# Substitutions in a minibinder against a ketosteroid isomerase-like protein

The target is a ketosteroid isomerase-like protein from Streptosporangiales.

Target sequence: MHPVITAFYRALQEADVEALVRLLHPEFEGRVAPGMPYGVGGVHRGPEDMLVNVWGVIARHYRTAPYAESCVAGPDGTFVVTGRYRGTAVATGRPYEAEFAHVLRLRDDRIVALHQYTDTAKWHEALAA

Starting binder: SETEDLITLVRVLIKYADDALERGQTDFLRRIANLVGKSKSKNEAVLRVKPPFKKVPDLTEDQVKKIKKILEKILKDLEELLAAEEAAAQ

Computed backbone of the complex, before any changes:
């Protein structure tokens, strides 16, 4: 797996915000599954938007991390990573697991695009009392 | 640039501190924050964030406010540094 991609998943698992800033391209665009809870779905522009409005929000409501299981290299710096999130919802303590696919594009050894597909039903089910 | 990356990092951490103060919850900040360190140089203010793998000390509201003030001072200094770097490149 490409070293930048390996570092990216490690940084998410460790909540290493400084590493994430360095791994994301300044022109980063994150496209997050629209069915995600807490309004984090949709298009996010720049590292700050993604870190504050997606990953920061998720980290307040879940103790979770993505674990990569496969990586397929495509053309033009494109990679498809599949795996699953594992963790708990903070409010309920319920364990959950949600599969994902991330379409990543690298530019200048930084991630310039991420498109997340995930099993949003699992994210919502974890929140149910 | 490195200076731009540091500005982004500090802005993100200020927003995280604001969220902690607003919500009265320091748990997320504890999970991701290393203590803010100062170096001999203003541009070496590096924030190291590690997930807690065991219980860490609670951050009080006063401690979060102090961290935020430090971050705001660092941000101002970094913005001045970036402006100076851009002027020198012209």
């Amino acid at each position: 797996m490409h070293p930048v991609i390996t570092a990216f998943y490690r940084a998410l698992q460790e909540a290493d915000v400084e590493a994430l800033v360095r791994l994301l391209h300044p022109e980063f665009e994150g496209r997050v599954a629209p069915g995600m809870p807490y309004g984090v779905g949709g298009v996010h522009r720049g590292p700050e938007d993604m870190l504050v409005n997606v990953w920061g929000v998720i980290a307040r409501h879940y103790r979770t991390a993505p674990y990569a299981e496969s990586c397929v290299a495509g053309p033009d710096g494109t990679f498809v990573v599949t795996g699953r999130y594992r963790g708990t919802a903070v409010a309920t303590g319920r364990p959950y697991e949600a599969e994902f696919a991330h379409v990543l594009r690298l530019r200048d050894d930084r991630i310039v695009a991420l498109h997340q597909y995930t099993d949003t039903a699992k994210w919502h089910e974890a929140l149910a009392a | 640039s490195e200076t731009e990356d540091l500005i982004t990092l500090v802005r993100v951490l200020i927003k995280y501190a604001d969220d902690a103060l607003e919500r009265g919850q320091t748990d997320f900040l504890r999970r991701i924050a290393n203590l803010v360190g100062k170096s001999k140089s203003k541009n070496e203010a590096v924030l190291r964030v590690k997930p807690p793998f065991k219980k860490v000390p609670d951050l009080t509201e006063d401690q979060v406010k102090k961290i935020k003030k430090i971050l705001e001072k660092i941000l101002k200094d970094l913005e001045e540094l970036l402006a100076a770097e851009e002027a020198a490149a012209q």

Every structure and binding effect described here is a computational prediction, not a measurement.

## Step 1: T8->N and K50->H

With T8->N and K50->H, predicted binding is far weaker than for the starting design. In the starting binder, T8 on helix 1 rests against target V21, while K50 on helix 3 only grazes target E14. The variant cannot be placed on the target with confidence, so there are no new contacts to show which substitution does the damage. Both are dropped.

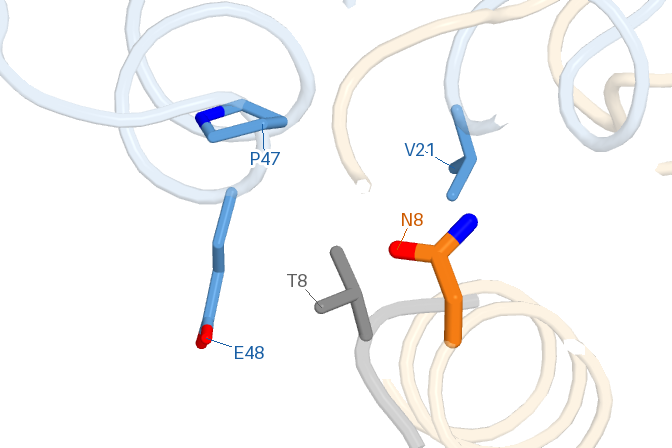
T8->N, laid onto the earlier pose near target V21, P47 and E48, with the old side chain in gray, the new one in orange and target residues in blue. These views use one predicted model apiece and draw its polar contacts as dashes; the text counts only contacts that most of the models share.

## Step 2: I32->V and L35->R

The variant with I32->V and L35->R scores above the start and becomes the best design so far. Both positions lie on helix 2. The smaller V32 keeps the contact with target V17. L35 has no steady partner, whereas R35 forms salt bridges with target E14 and D16. Elsewhere, binder S39 gains a hydrogen bond to target E18, and binder Y16 loses touch with target V17. A long polar side chain probably suits this acidic patch better than leucine, though its effect is not separated from that of V32.

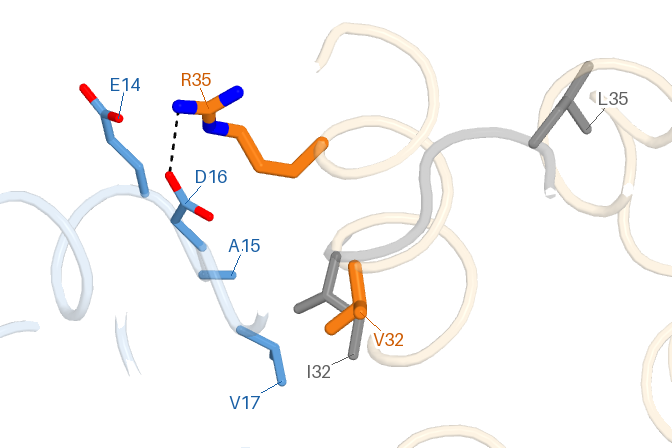
L35->R and I32->V beside target E14, A15, D16 and V17, with the old binder laid onto the new pose.

## Step 3: R11->V and K15->Y

R11->V with K15->Y has a large negative predicted effect, and neither is kept. On helix 1, R11 lies against target E48, while K15 forms a salt bridge with that glutamate and touches target V52. The variant adopts a different pose, with V11 against target V21 and E48, and Y15 against V17, L51 and V52. Removing both positive charges beside E48 may undermine the original arrangement, and the new hydrophobic contacts evidently do not compensate.

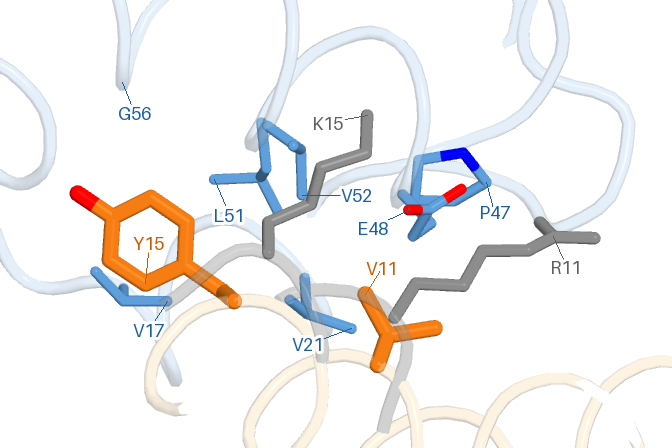
K15->Y and R11->V near target V17, V21, E48, L51 and V52, with the old binder laid onto the new pose.

## Step 4: D5->Q and V46->N

By the model, D5->Q and V46->N make the design less likely to bind. On helix 1, Q5 keeps the contact with target V21 and adds R22, but lacks the salt bridge that D5 makes with target R110. On helix 3, N46 gives up the valine's contact with target E18. The lost charge pair is a plausible cause, although asparagine is also a poor helix former. The binder retains D5 and V46.

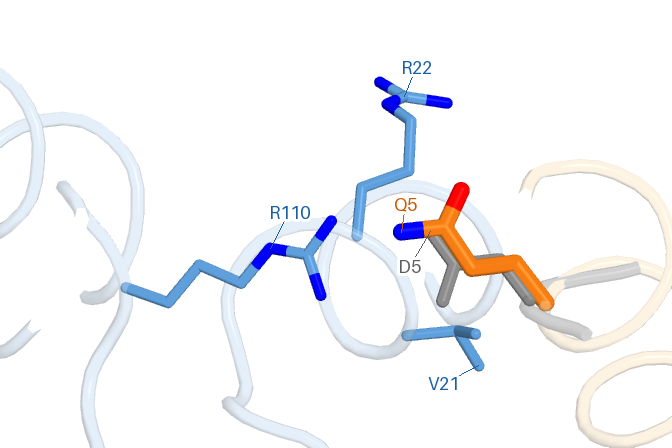
D5->Q with target V21, R22 and R110.

## Step 5: R23->T and V56->Y

Predicted binding is stronger with R23->T and V56->Y, and both carry forward. R23, at the end of helix 1, holds a positive charge close to target R60. Threonine keeps the contact without the repulsion, which is the likeliest explanation, since loop position 56 has no steady target contact as either residue. Other contacts shift too: binder Y16 and R31 pick up target V17 and A15 respectively, binder D19 stops packing against R60, and binder S39 loses its hydrogen bond.

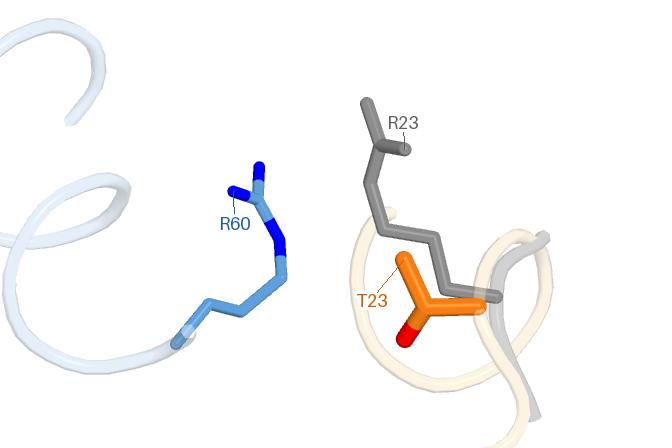
R23->T beside target R60.

## Step 6: S41->N and P51->E

The predicted effect of S41->N with P51->E is positive, making this the best design so far. In the loop after helix 2, S41 has no steady partner, but the longer N41 hydrogen bonds to target E18. Binder S39 regains its bond to the same glutamate, and binder V12 replaces Y16 against target V17. Binder position 51 makes no lasting contact before or after, although removing a proline could steady helix 3. Either substitution may contribute.

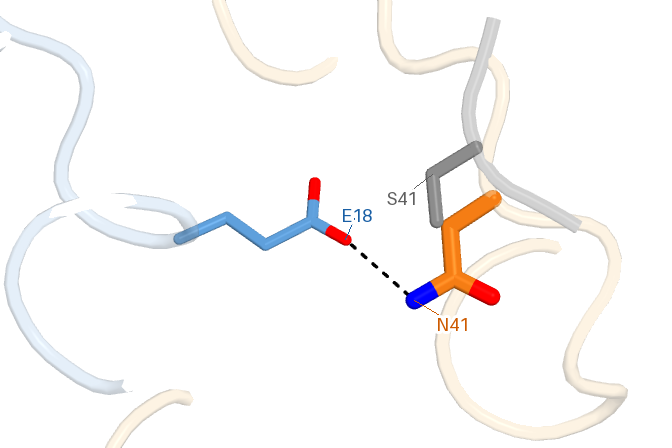
S41->N beside target E18.

## Step 7: T23->S and V32->R

T23->S and V32->R leave predicted binding about the same and are not adopted. S23 only brushes target R60, but binder Q25 gains a hydrogen bond to that residue's backbone, and binder F28 also reaches it. R32 keeps the valine's contact with target V17 and adds A15. Arginine's long aliphatic stem may stand in for a small hydrophobic side chain here.

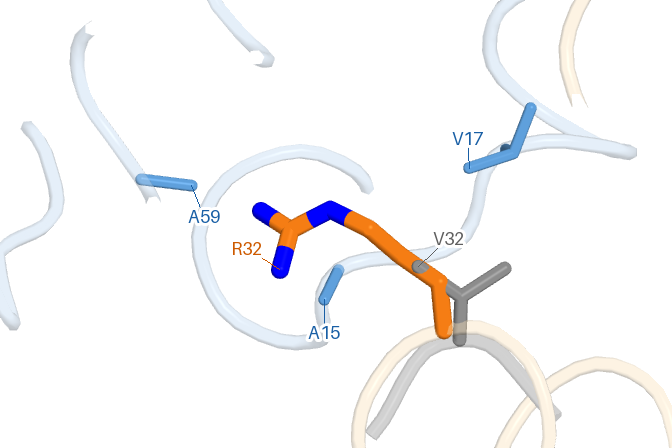
V32->R with target A15, V17 and A59.

## Step 8: R31->K and R35->K

With R31->K and R35->K, the variant scores about level with the best design so far, which stays in place. On helix 2, R31 touches target A15 and sits near the like charge of R63. K31 leaves R63, contacts target E14 and A15, and hydrogen bonds to the backbone of Q13. K35 keeps the salt bridge to target E14 but loses the one to D16. These changes may offset each other, or each may matter little.

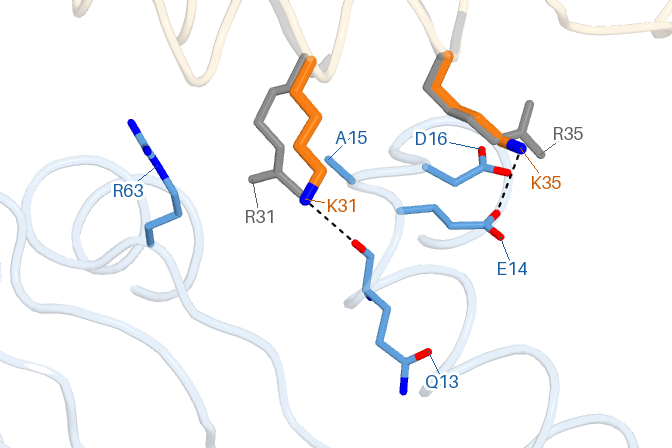
R35->K and R31->K with target Q13, E14, A15, D16 and R63.

## Step 9: G37->K and K55->N

The predicted effect of G37->K and K55->N is neutral, and they are left behind. Neither position, on helices 2 and 3 respectively, steadily contacts the target in either form. Binder R35 loses target A15 and binder V46 loses target E18, suggesting that those contacts are dispensable.

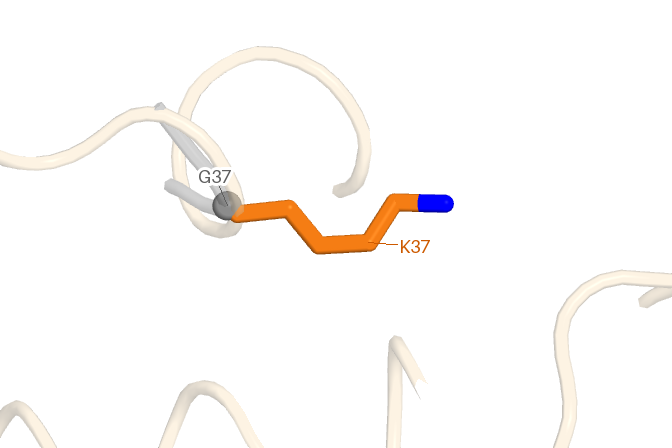
G37->K, with no target residue close enough to be drawn.

## Step 10: L9->F and V46->I

L9->F with V46->I is about as likely to bind, by the model, as the best design so far. On helix 1, F9 meets target V17 and E18 just as leucine does, and I46 keeps the valine's contact with E18. The extra bulk finds no new partner, and neither substitution is kept.

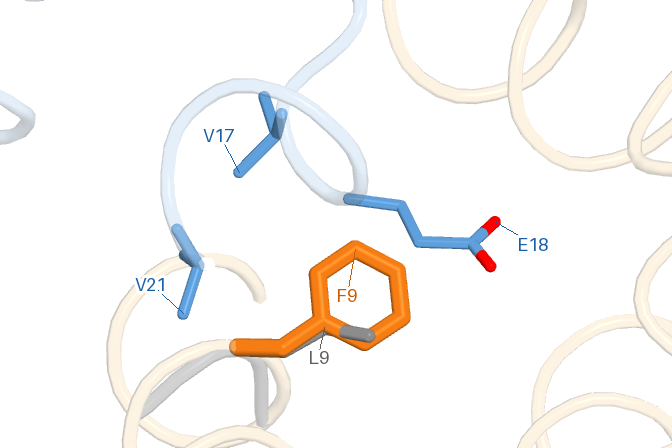
L9->F with target V17, E18 and V21.

## Step 11: R31->K and E51->K

Predicted binding hardly moves with R31->K and E51->K, so both are set aside. K31 again trades its proximity to target R63 for a hydrogen bond to the Q13 backbone, and binder D27 gains a salt bridge with R63. These favorable-looking contacts bring no net gain. Binder position 51 remains without a steady partner after its charge is reversed.

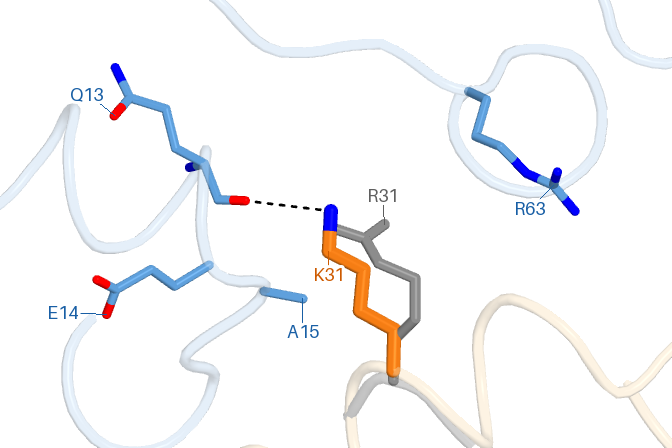
R31->K with target Q13, E14, A15 and R63.

## Step 12: R35->K and V46->I

Combining R35->K with V46->I has no appreciable predicted effect, and the design stays as it is. K35 touches target E14 and D16 but forms a salt bridge only with E14, while I46 remains against target E18. Arginine's ability to bridge both acids appears unnecessary.

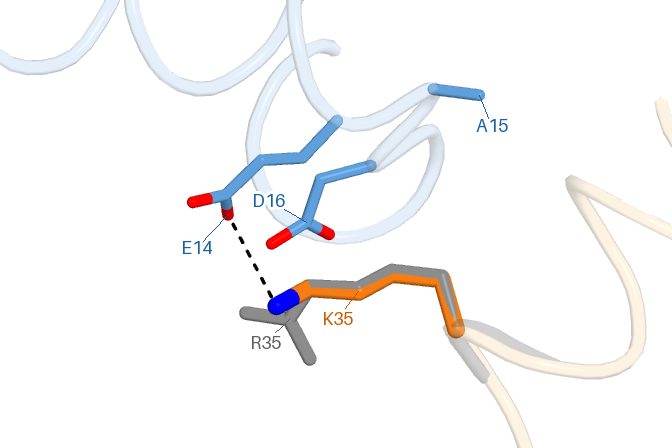
R35->K with target E14, A15 and D16.

## Step 13: D18->E and R35->K

D18->E and R35->K score about the same as the best design so far and do not carry forward. Binder position 18, on helix 1, has no steady target contact with either acid. K35 again keeps only the salt bridge to target E14, and binder V46 slips away from target E18 at no evident cost.

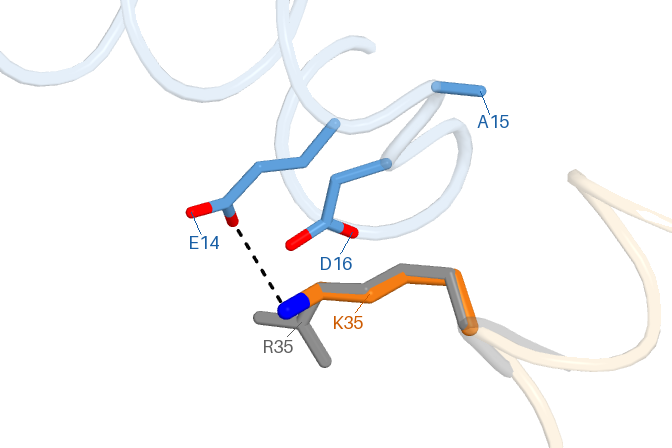
R35->K beside target E14, A15 and D16.

## Step 14: D5->Y and V12->K

With D5->Y and V12->K, the model makes the design far less likely to bind, and both are discarded. V12 on helix 1 nestles among target V17, E48, L51 and V52. Lysine would push a charge into this largely hydrophobic patch, while tyrosine cannot replace the salt bridge from D5 to target R110. Both explanations are inferences, because the variant has no reliable pose.

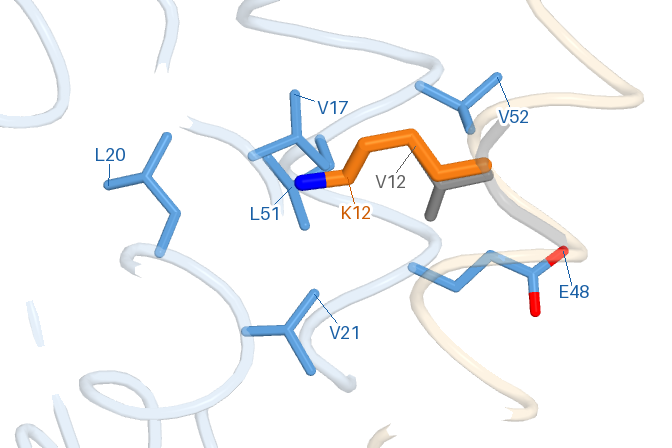
V12->K, laid onto the earlier pose among target V17, L20, V21, E48, L51 and V52.

## Step 15: L9->F and R31->K

Predicted binding is essentially unchanged by L9->F and R31->K, and neither is retained. F9 stays on target V17 and E18, and K31 again leaves target R63 for the Q13 backbone. Binder T8 adds target E48, while binder Y16 exchanges target V52 for V17. Helix 1 seems to tolerate small rearrangements in packing.

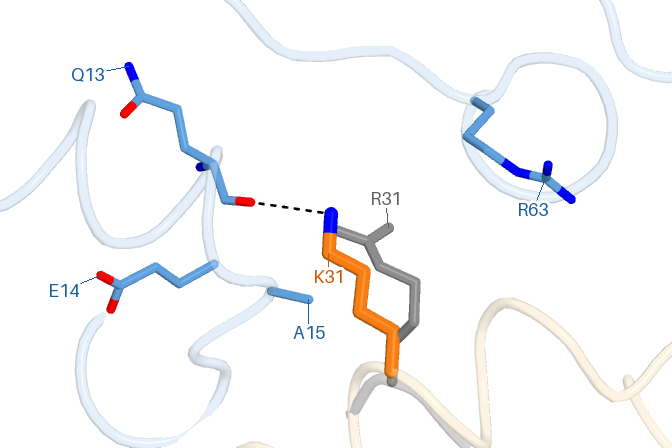
R31->K near target Q13, E14, A15 and R63.

## Step 16: T8->D and R31->Q

T8->D with R31->Q is neutral in its predicted effect and is not taken up. D8 rests on target V21 as threonine does. Q31 keeps target A15 and removes the like charge near R63, without a net benefit. Threonine is thus not essential at position 8, so its loss alone is unlikely to explain step 1.

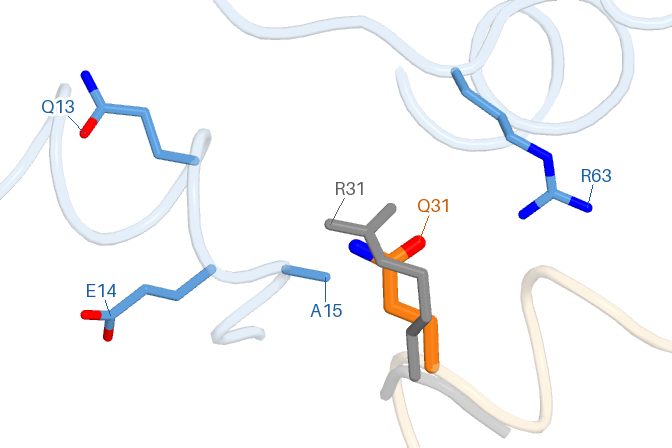
R31->Q with target Q13, E14, A15 and R63.

## Step 17: F28->I and R31->I

The variant with F28->I and R31->I scores on a par with the best design so far and does not replace it. On helix 2, I28 keeps the phenylalanine's contact with target A59 and adds R60. I31 loses target A15 but lies uncharged against R63, which gains a salt bridge with binder D27. Position 28 apparently does not need an aromatic ring.

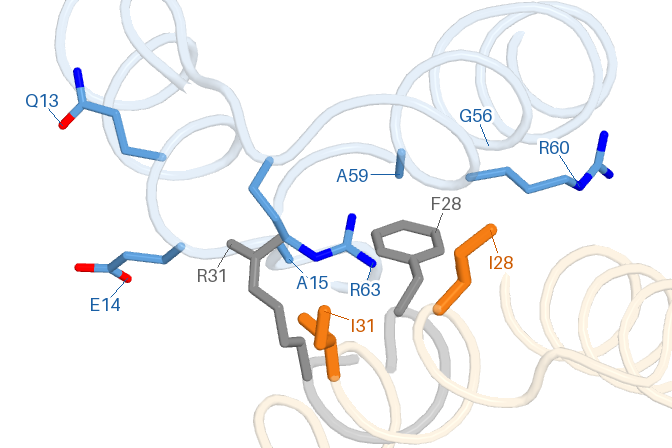
R31->I and F28->I with target A15, G56, A59, R60 and R63.

## Step 18: G24->Y and R31->K

By the model, G24->Y and R31->K make binding about as likely as before, and both are dropped. In the loop after helix 1, tyrosine finds no steady target contact, just like glycine. K31 repeats its hydrogen bond to the backbone of target Q13, and binder D27 pairs with target R63, again with no overall advantage.

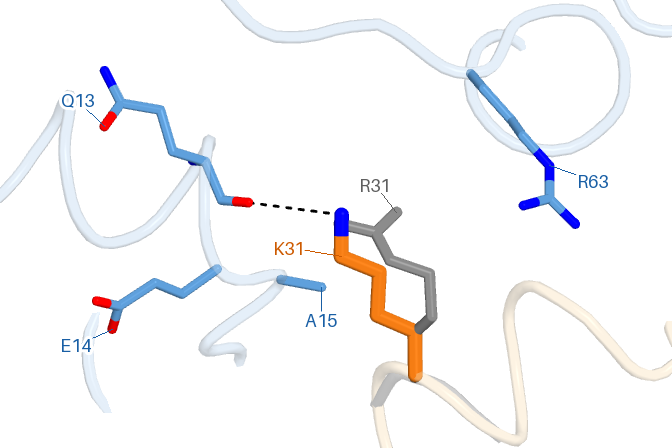
R31->K beside target Q13, E14, A15 and R63.

## Step 19: R31->K and R35->Q

Predicted binding holds roughly steady with R31->K and R35->Q, which are not kept. K31 makes its familiar bond to the backbone of target Q13. Q35 loses both of arginine's salt bridges, but stays against target A15 and D16 and hydrogen bonds to D16. At least alongside K31, a neutral polar side chain seems sufficient at position 35.

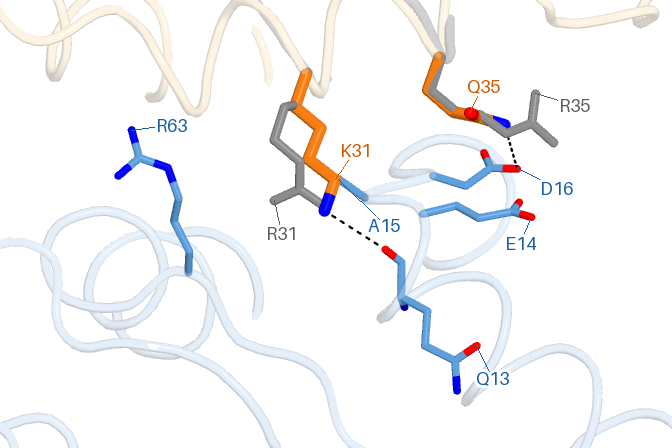
R35->Q and R31->K with target Q13, E14, A15, D16 and R63.

## The final design: I32->V, L35->R, R23->T, V56->Y, S41->N and P51->E

The best design overall is the one from step 6. It scores far above the start, and its interface is predicted with confidence.

Final binder: SETEDLITLVRVLIKYADDALETGQTDFLRRVANRVGKSKNKNEAVLRVKEPFKKYPDLTEDQVKKIKKILEKILKDLEELLAAEEAAAQ

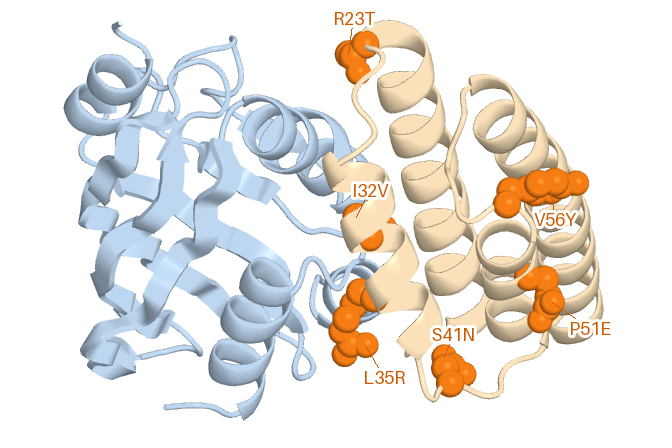
The whole final complex, with the target in pale blue, the binder in pale orange and side chains that differ from the start as orange spheres.

## What this target wants from a binder

The predictions favor a hydrophobic center on helix 1. Binder V12 and Y16 cover target L51 and V52, with Y16 also hydrogen bonding to the L51 backbone. Binder L9, V12 and V32 gather around target V17, and binder F28 meets target A59. Positions 9 and 28 accept other hydrophobic side chains, and position 32 even tolerates arginine.

Around this center, the favored side chains complement the target's charges. Binder acids D5 and D19 pair with target R110 and R60, while basic residues at binder positions 11 and 15 lie near target E48. The model prefers a small neutral residue at position 23 beside target R60, and a long polar one (arginine, lysine or glutamine) at position 35 by target E14 and D16. Hydrogen bond donors at binder positions 39 and 41 engage target E18. Position 31 is permissive, and its extra contacts bring no predicted gain.

The predictions argue against putting a charge at position 12, giving up the acid at position 5, or stripping the basic residues from positions 11 and 15 together. Each warning comes from paired substitutions, so the individual blame is inferred. T8->N with K50->H is also strongly disfavored, for reasons the contacts do not reveal.